The target was probable prefoldin subunit 6 from Arthropoda.

Target sequence: MAENDLSKTTTLRSQLDGQLNENKVVKEELDRLDSSAVVYKLIGPALIKQDFEEARQNVNKRIDYIQQEIKRHEGNIEDVEKKAEEKRESIGKLQQQMQQIMIKQSQESQ

Starting nanobody sequence: QVQLQESGGGLVQAGGSLRLSCAASGSLSGFYAAGWYRQAPGKQREFVAISGPWEITYAGSVKGRFTISRDNAKNTVYLQMNSLEPEDTAVYYCNVRSPDSEYWGQGTQVTVSA

Modelled complex:
């Protein structure tokens, strides 16, 4: 359960990283250009002309959104790791307690 | 590392057409954008066109005359230049970009005579 949840969260984080990288490249492209540049968005088989400043604003908004999602998933990973560490510690304590009980039981039967 | 090689330049009369090609020495799948810039003698290098992950952008001066395209199977970027003018005379450079890397070709000369 915890390992499967961590794998899913890590996969989603990787997908968000890819999306962030794409948008960062587009932002750098647009930031280097002046408003005389003509931007077209690919929508299926069509090219749709976009207002240059709206295109820049939309890329910035997407970057902000993706960065927020990455922070959320990083928090989830930390939480899952903390829970896994707590469970390992609990198992270790129980194993130690069982060994102590077994030693006492062996000593009492002698 | 990626190496880029431009081809297709040459001498053409005004009103003519040329198609530039830029072949990459490796997969372009790791690069989010590929494009073209140009530099005329005594001028700064200027933007011409770029094909990004989900957008295509042209300089205003070439809108409607130039078309950028990609052939992912051949790892090649093209620039179709129509209705060429003497002011389009320049060395044309191919460029590819990722978040951490930027590579340039050596350039190909385009000369448009009146």
């Amino acid at each position: 359960m915890a390992e499967n949840d961590l794998s899913k969260t890590t996969t989603l984080r990787s997908q968000l990283d890819g999306q962030l990288n794409e948008n960062k490249v587009v932002k750098e492209e647009l930031d280097r250009l002046d408003s005389s540049a003509v931007v077209y968005k690919l929508i299926g088989p069509a090219l749709i002309k976009q207002d240059f400043e709206e295109a820049r604003q939309n890329v910035n908004k997407r970057i902000d959104y993706i960065q927020q999602e990455i922070k959320r998933h990083e928090g989830n990973i930390e939480d899952v790791e903390k829970k896994a560490e707590e469970k390992r510690e609990s198992i270790g304590k129980l194993q130690q307690q069982m060994q102590q009980i077994m030693i006492k039981q062996s000593q009492e039967s002698q | 590392q990626v190496q880029l090689q431009e081809s297709g330049g040459g001498l053409v009369q005004a009103g003519g057409s040329l198609r530039l090609s830029c072949a990459a020495s490796g997969s372009l799948s790791g690069f989010y954008a590929a494009g073209w810039y140009r530099q005329a003698p005594g001028k700064q290098r200027e933007f011409v066109a770029i094909s990004g992950p989900w957008e295509i952008t042209y300089a205003g001066s070439v809108k409607g005359r130039f078309t950028i395209s990609r052939d992912n199977a051949k790892n090649t970027v093209y620039l179709q230049m129509n209705s060429l003018e003497p002011e389009d005379t320049a060395v044309y450079y191919c460029n590819v970009r990722s978040p951490d890397s930027e590579y340039w070709g050596q350039g190909t000369q385009v000369t448009v005579s009146a």

All structures and effects on binding described here were predicted by computation, and none was measured.

## Round 1: Trp54Tyr

Trp54Tyr, in the binder's CDR2, came out far behind the starting design in the prediction. The tryptophan had rested against target Val26 and Arg62 while its backbone hydrogen-bonded to that of target Leu42. With tyrosine, the binder could not be placed reliably, suggesting that a smaller ring could not fill the space of the indole. The starting design remained the current lead.

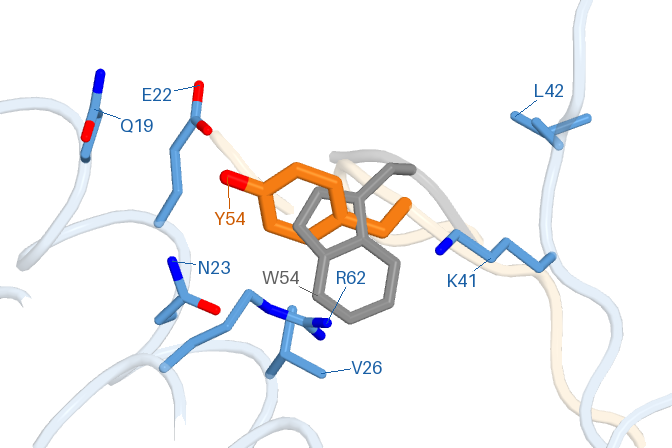
Trp54Tyr overlaid on the earlier pose, with the old side chain gray, the new one orange, and target residues, including Val26, Leu42 and Arg62, blue. Only one of the repeated predictions is pictured each time, with dashes for its possible hydrogen bonds; a bond that most other predictions lack is treated as absent in the text.

## Round 2: Trp54Phe

With Trp54Phe, predicted binding was much weaker than for the current lead. Phenylalanine offered a wholly nonpolar ring in place of the indole that lay against target Val26 and Arg62, yet no dependable complex emerged. Aromatic character alone was apparently insufficient, and tryptophan was retained.

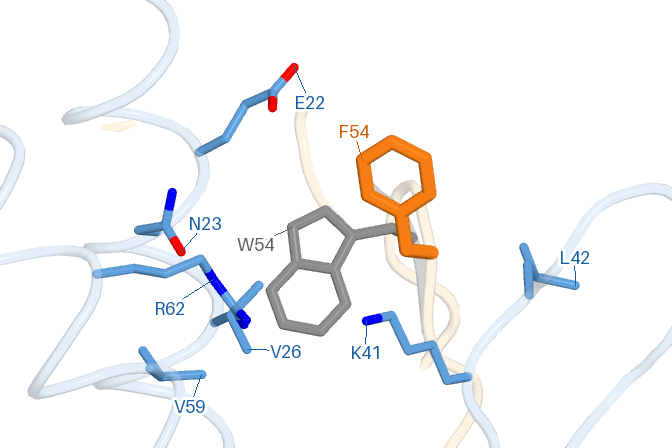
Trp54Phe superimposed on the earlier pose, near target Val26, Leu42 and Arg62.

## Round 3: Tyr32Phe

The CDR1 substitution Tyr32Phe gave a poorer predicted binder and was not kept. Both rings lay against Asn21, Glu22 and Val25 on a target helix. The substitution removed only the hydroxyl group, and the unchanged contacts did not explain the decline.

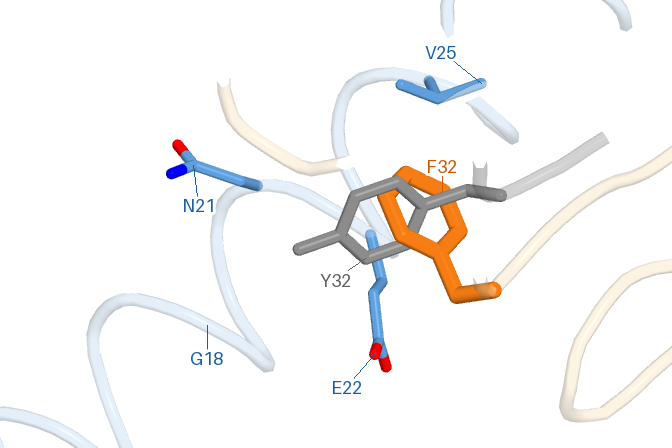
Tyr32Phe beside target Gly18, Asn21, Glu22 and Val25.

## Round 4: Arg97Tyr

Arg97Tyr, in CDR3, was far inferior by the score and was discarded. The arginine had formed a salt bridge with target Glu28, although it also sat near the like charge of target Arg32. Neutral tyrosine left the binder without a credible placement. Losing the attraction probably cost more than any relief from repulsion returned.

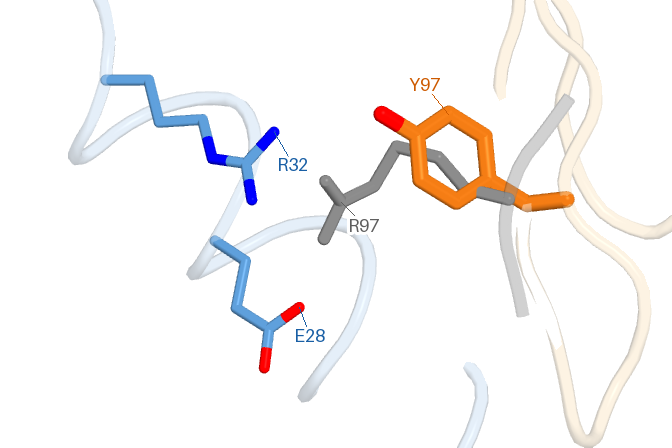
Arg97Tyr laid onto the earlier pose, with target Glu28 and Arg32.

## Round 5: Trp54Asp

Predicted binding became much weaker with Trp54Asp, and the current lead stood. Aspartate might in principle have paired with target Arg62, but it lacked the broad surface that tryptophan laid against that residue and target Val26, and the binding mode became uncertain. All three replacements at this CDR2 position pointed to a need for the indole's size and shape.

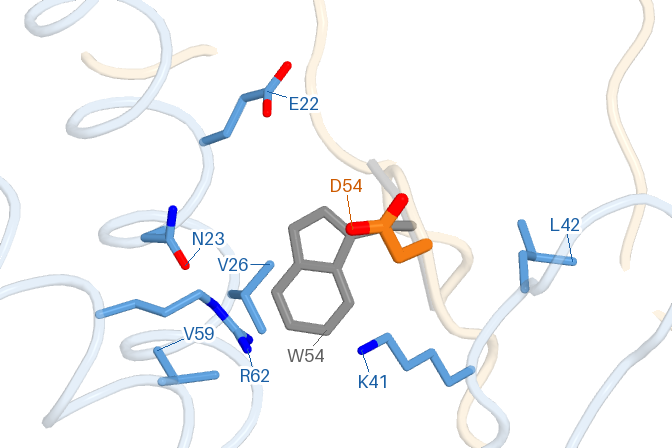
Trp54Asp overlaid on the earlier pose, near target Val26, Lys41 and Arg62.

## Round 6: Tyr32Thr

Tyr32Thr came out about level with the current lead in the prediction and was not adopted. The shorter threonine still reached target Glu22 and Val25 but no longer packed against Asn21. Elsewhere, binder Ile56 lost its contact with target Leu47. These losses had little net effect, implying that this CDR1 site did not require a ring.

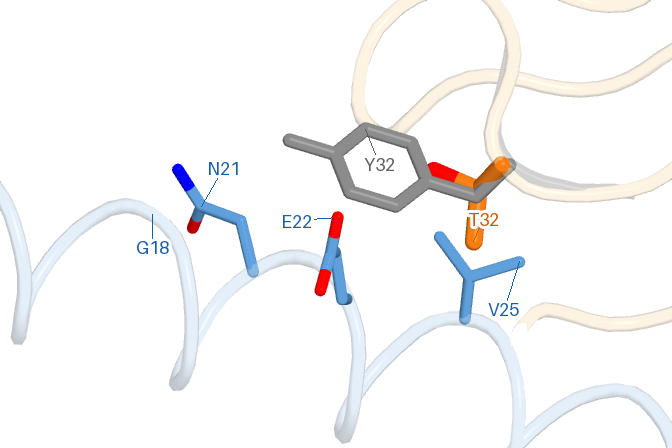
Tyr32Thr with target Gly18, Asn21, Glu22 and Val25.

## Round 7: Pro99Lys

Pro99Lys made the nanobody a poorer predicted binder, so proline stayed. Its compact ring in CDR3 had sat against target Asn21 and Val25, whereas the lysine variant had no well-defined position on the target. A long, charged side chain may have suited this patch less well, or the loop may have depended on proline's rigidity.

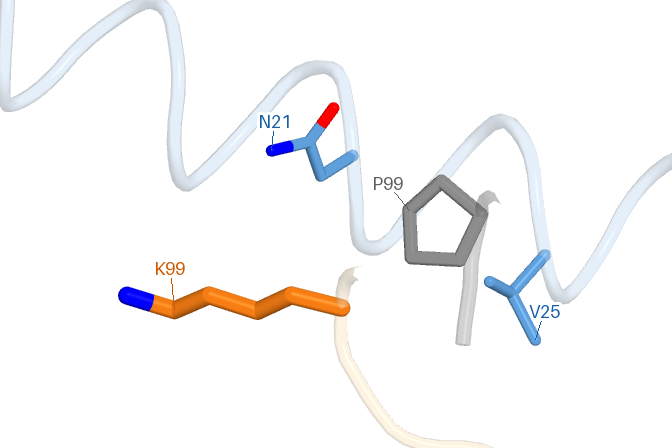
Pro99Lys superimposed on the earlier pose, beside target Asn21 and Val25.

## Round 8: Tyr58Ile

Tyr58Ile, in CDR2, came out ahead in the prediction, and the variant became the current lead. Like tyrosine, isoleucine made a main-chain hydrogen bond with target Val38 and leaned against target Tyr40. Binder Ile56 also gained side-chain contact with Tyr40. Because β-branched residues favor extended backbones, isoleucine may have steadied the pairing with this target strand while letting Ile56 settle against the ring.

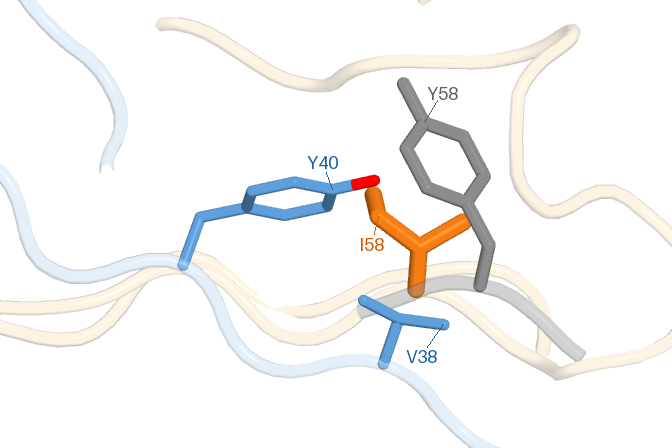
Tyr58Ile next to target Val38 and Tyr40.

## Round 9: Glu55Ser

Glu55Ser was inferior by the score to the current lead, which now carried Ile58, and was dropped. In that lead, the CDR2 glutamate touched target Val39 and formed a salt bridge with target Arg62. Serine only grazed its surroundings. Binder Trp54 gained contact with target Val59, but binder Ile56 and Thr57 lost their packing against target Tyr40 and Val39, respectively. Both the charge and the reach of glutamate probably mattered.

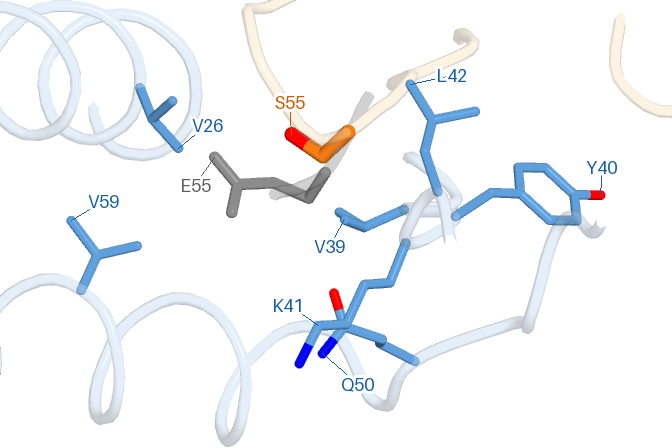
Glu55Ser among target Val26, Val39, Tyr40, Lys41, Leu42 and Val59.

## Round 10: Thr57Pro

Predicted binding was essentially unchanged by Thr57Pro in CDR2, which was not carried forward. Threonine had contacted target Leu30 and Val39, and proline kept only Leu30. Binder Ile56 also lost target Leu47, while binder Glu55 reached target Val59 and binder Arg97 gained a backbone hydrogen bond to target Asn21. The gains and losses may have offset one another.

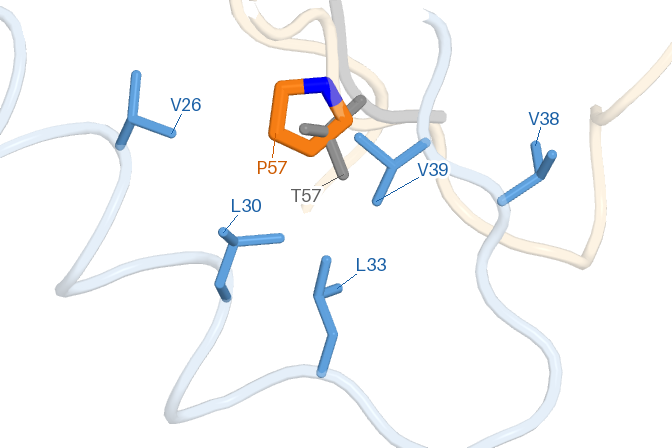
Thr57Pro near target Leu30, Leu33 and Val39.

## Round 11: Gly52Thr

Gly52Thr fell far behind the current lead in the prediction and was rejected. This CDR2 glycine had only brushed target Val26 and Leu42, yet its replacement left no trustworthy model of the complex. The site may have had no room for a side chain, or the loop may have needed backbone angles that glycine adopts most readily.

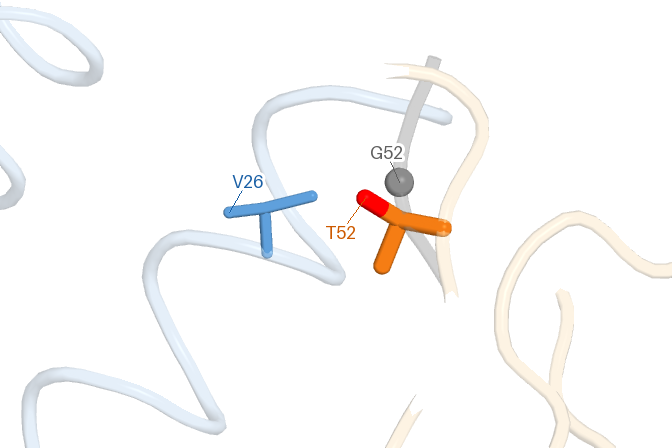
Gly52Thr beside target Val26.

## Round 12: Gly52Ile

The Gly52Ile variant was a much poorer predicted binder, and glycine was retained. Where glycine had skimmed target Val26 and Leu42, isoleucine could have added hydrophobic contact, but no reliable binding mode was found. Similar results with polar and nonpolar β-branched residues suggested a problem of bulk or backbone geometry.

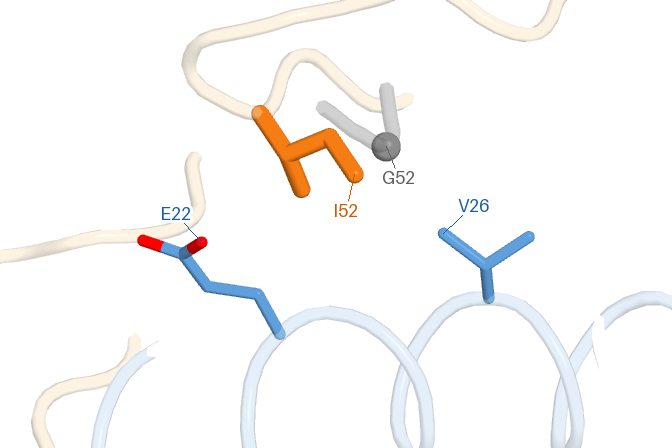
Gly52Ile with target Glu22 and Val26.

## Round 13: Tyr32Ile

By the score, Tyr32Ile was on a par with the current lead, which stayed in place. The tyrosine in that lead made a backbone hydrogen bond to target Glu22, whereas isoleucine instead lay against target Asn21, Glu22 and Val25. Since isoleucine has no hydroxyl, the earlier decline with phenylalanine could not be attributed simply to losing that group.

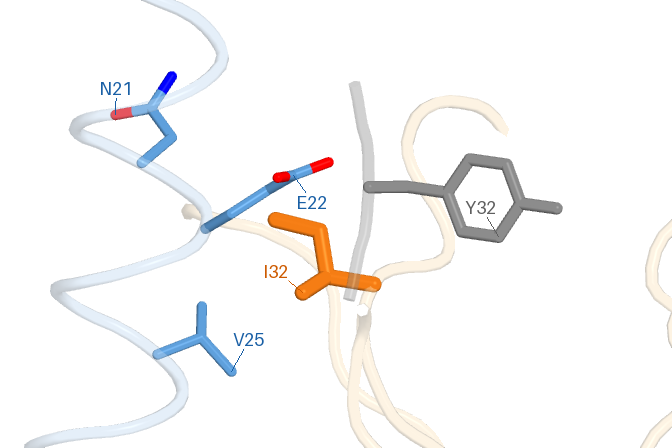
Tyr32Ile alongside target Asn21, Glu22 and Val25.

## Round 14: Ile56Trp

Ile56Trp led to far weaker predicted binding and was set aside. This CDR2 isoleucine had shared a main-chain hydrogen bond with target Tyr40 and nestled among target Tyr40, Leu42 and Leu47. The tryptophan variant could not be positioned with confidence. Its indole was plausibly too large for this hydrophobic patch and may have pushed the paired strands apart.

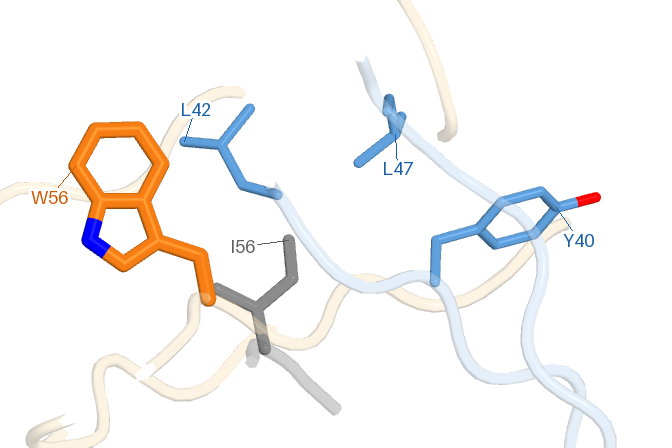
Ile56Trp with target Tyr40, Leu42 and Leu47.

## Round 15: Arg97Tyr

Arg97Tyr, now made in the design carrying Ile58, again came out far behind in the prediction. In the current lead, the arginine lay against target Val25 and formed salt bridges with target Glu28 and Glu29, despite the nearby target Arg32. Tyrosine once more gave no convincing complex, supporting the inference that this acidic stretch of helix favored a positive partner. Arginine was kept.

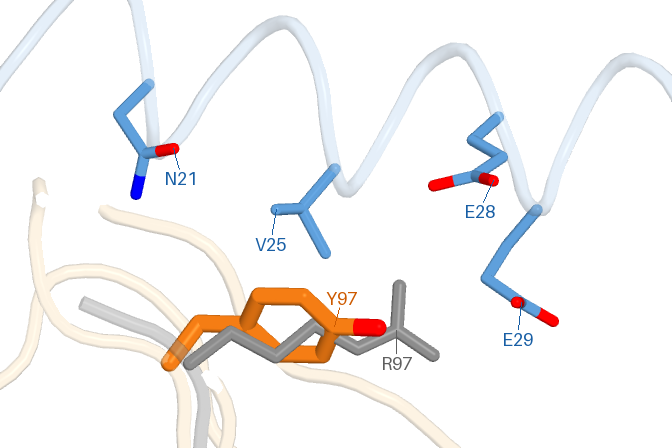
Arg97Tyr laid onto the earlier pose, with target Asn21, Val25, Glu28 and Glu29.

## Round 16: Ser98Thr

Ser98Thr yielded neither a better nor a poorer predicted binder and was not retained. The CDR3 serine had no consistent contact with the target, and threonine came only just within reach of target Asn21. The added methyl group seemed too peripheral to contribute.

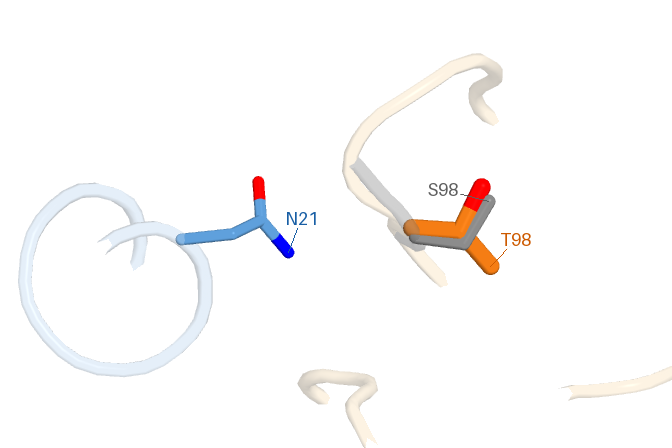
Ser98Thr near target Asn21.

## Round 17: Thr57Val

Thr57Val was superior by the score and joined Tyr58Ile in the current lead. Valine contacted target Leu30 and Val39, just as threonine had. Exchanging a hydroxyl for a methyl group preserved the branched shape while probably matching these nonpolar neighbors better. Proline, although also nonpolar, had not kept the Val39 contact, which might explain why it brought no gain.

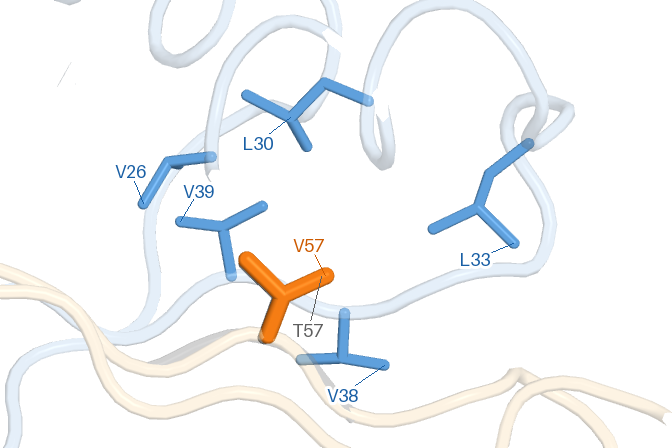
Thr57Val among target Val26, Leu30, Leu33 and Val39.

## Round 18: Phe31Pro

Phe31Pro, in CDR1, left predicted binding about the same, and the current lead was unchanged. Phenylalanine had covered target Gly18 and Gln19, while proline made only glancing contact with target Gly18 and Glu22. The aromatic packing on this part of the helix appeared to be dispensable.

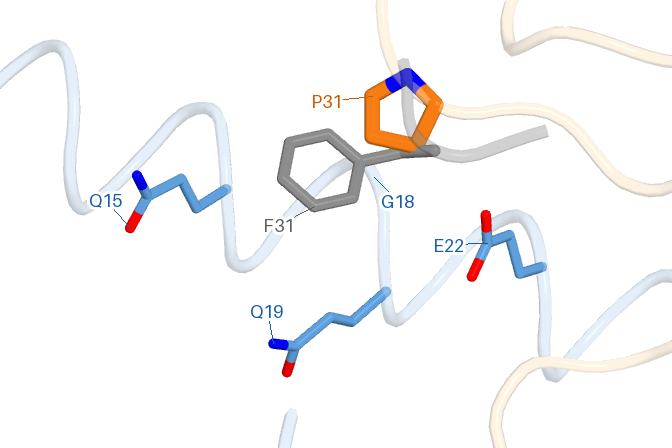
Phe31Pro with target Gln15, Gly18, Gln19 and Glu22.

## Round 19: Pro53Tyr

Predicted binding was stronger with Pro53Tyr, which was taken into the current lead. The CDR2 proline had rested against target Glu22, and tyrosine instead made a backbone hydrogen bond to that residue. The adjacent binder Trp54 gained contacts with target Gln19 and Asn23. Replacing proline frees a backbone amide and relaxes the chain, so the benefit may have come from the main chain and a better-seated tryptophan more than from the tyrosine ring.

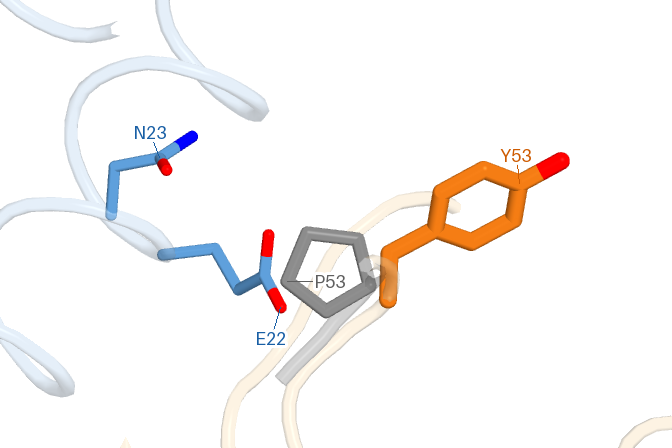
Pro53Tyr beside target Glu22 and Asn23.

## Final design and target preferences

The best design combined Pro53Tyr, Thr57Val and Tyr58Ile, all in CDR2, and came out far ahead of the starting nanobody in the prediction, with a confidently modelled interface.

Final sequence: QVQLQESGGGLVQAGGSLRLSCAASGSLSGFYAAGWYRQAPGKQREFVAISGYWEIVIAGSVKGRFTISRDNAKNTVYLQMNSLEPEDTAVYYCNVRSPDSEYWGQGTQVTVSA

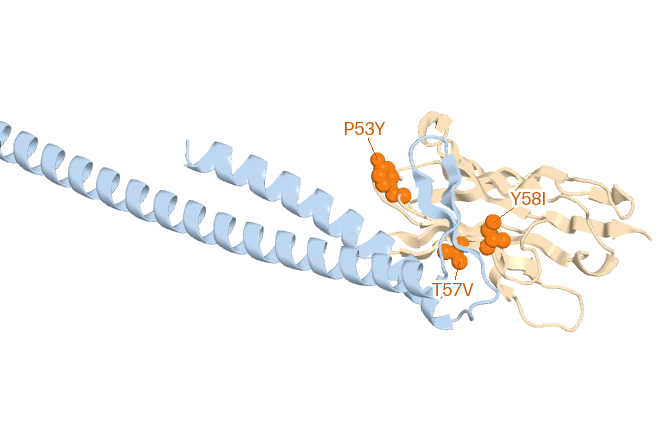
The whole final complex, with the target pale blue, the binder pale orange, and the side chains that differ from the start as orange spheres.

The predictions favored a binder whose CDR2 ran along the target strand, with positions 54, 56 and 58 making main-chain hydrogen bonds to target Leu42, Tyr40 and Val38. Along this binder segment, they preferred glycine at 52, tyrosine over proline at 53, the large indole at 54, and glutamate at 55 opposite target Arg62. Positions 56 to 58 did best with the β-branched, hydrophobic series isoleucine, valine and isoleucine.

Against the target helix, the predictions favored a positive binder Arg97 facing target Glu28 and Glu29, and a compact binder Pro99 beside target Asn21. The binder's framework residues Tyr37 and Phe47 also met target Glu29, but were never varied. Binder positions 31, 32 and 98 accepted some changes without benefit, although phenylalanine at 32 was disfavored. The main changes to avoid, by these predictions, were adding bulk at 52 or 56, shrinking the side chain at 54, removing the charge at 55 or 97, and placing lysine at 99.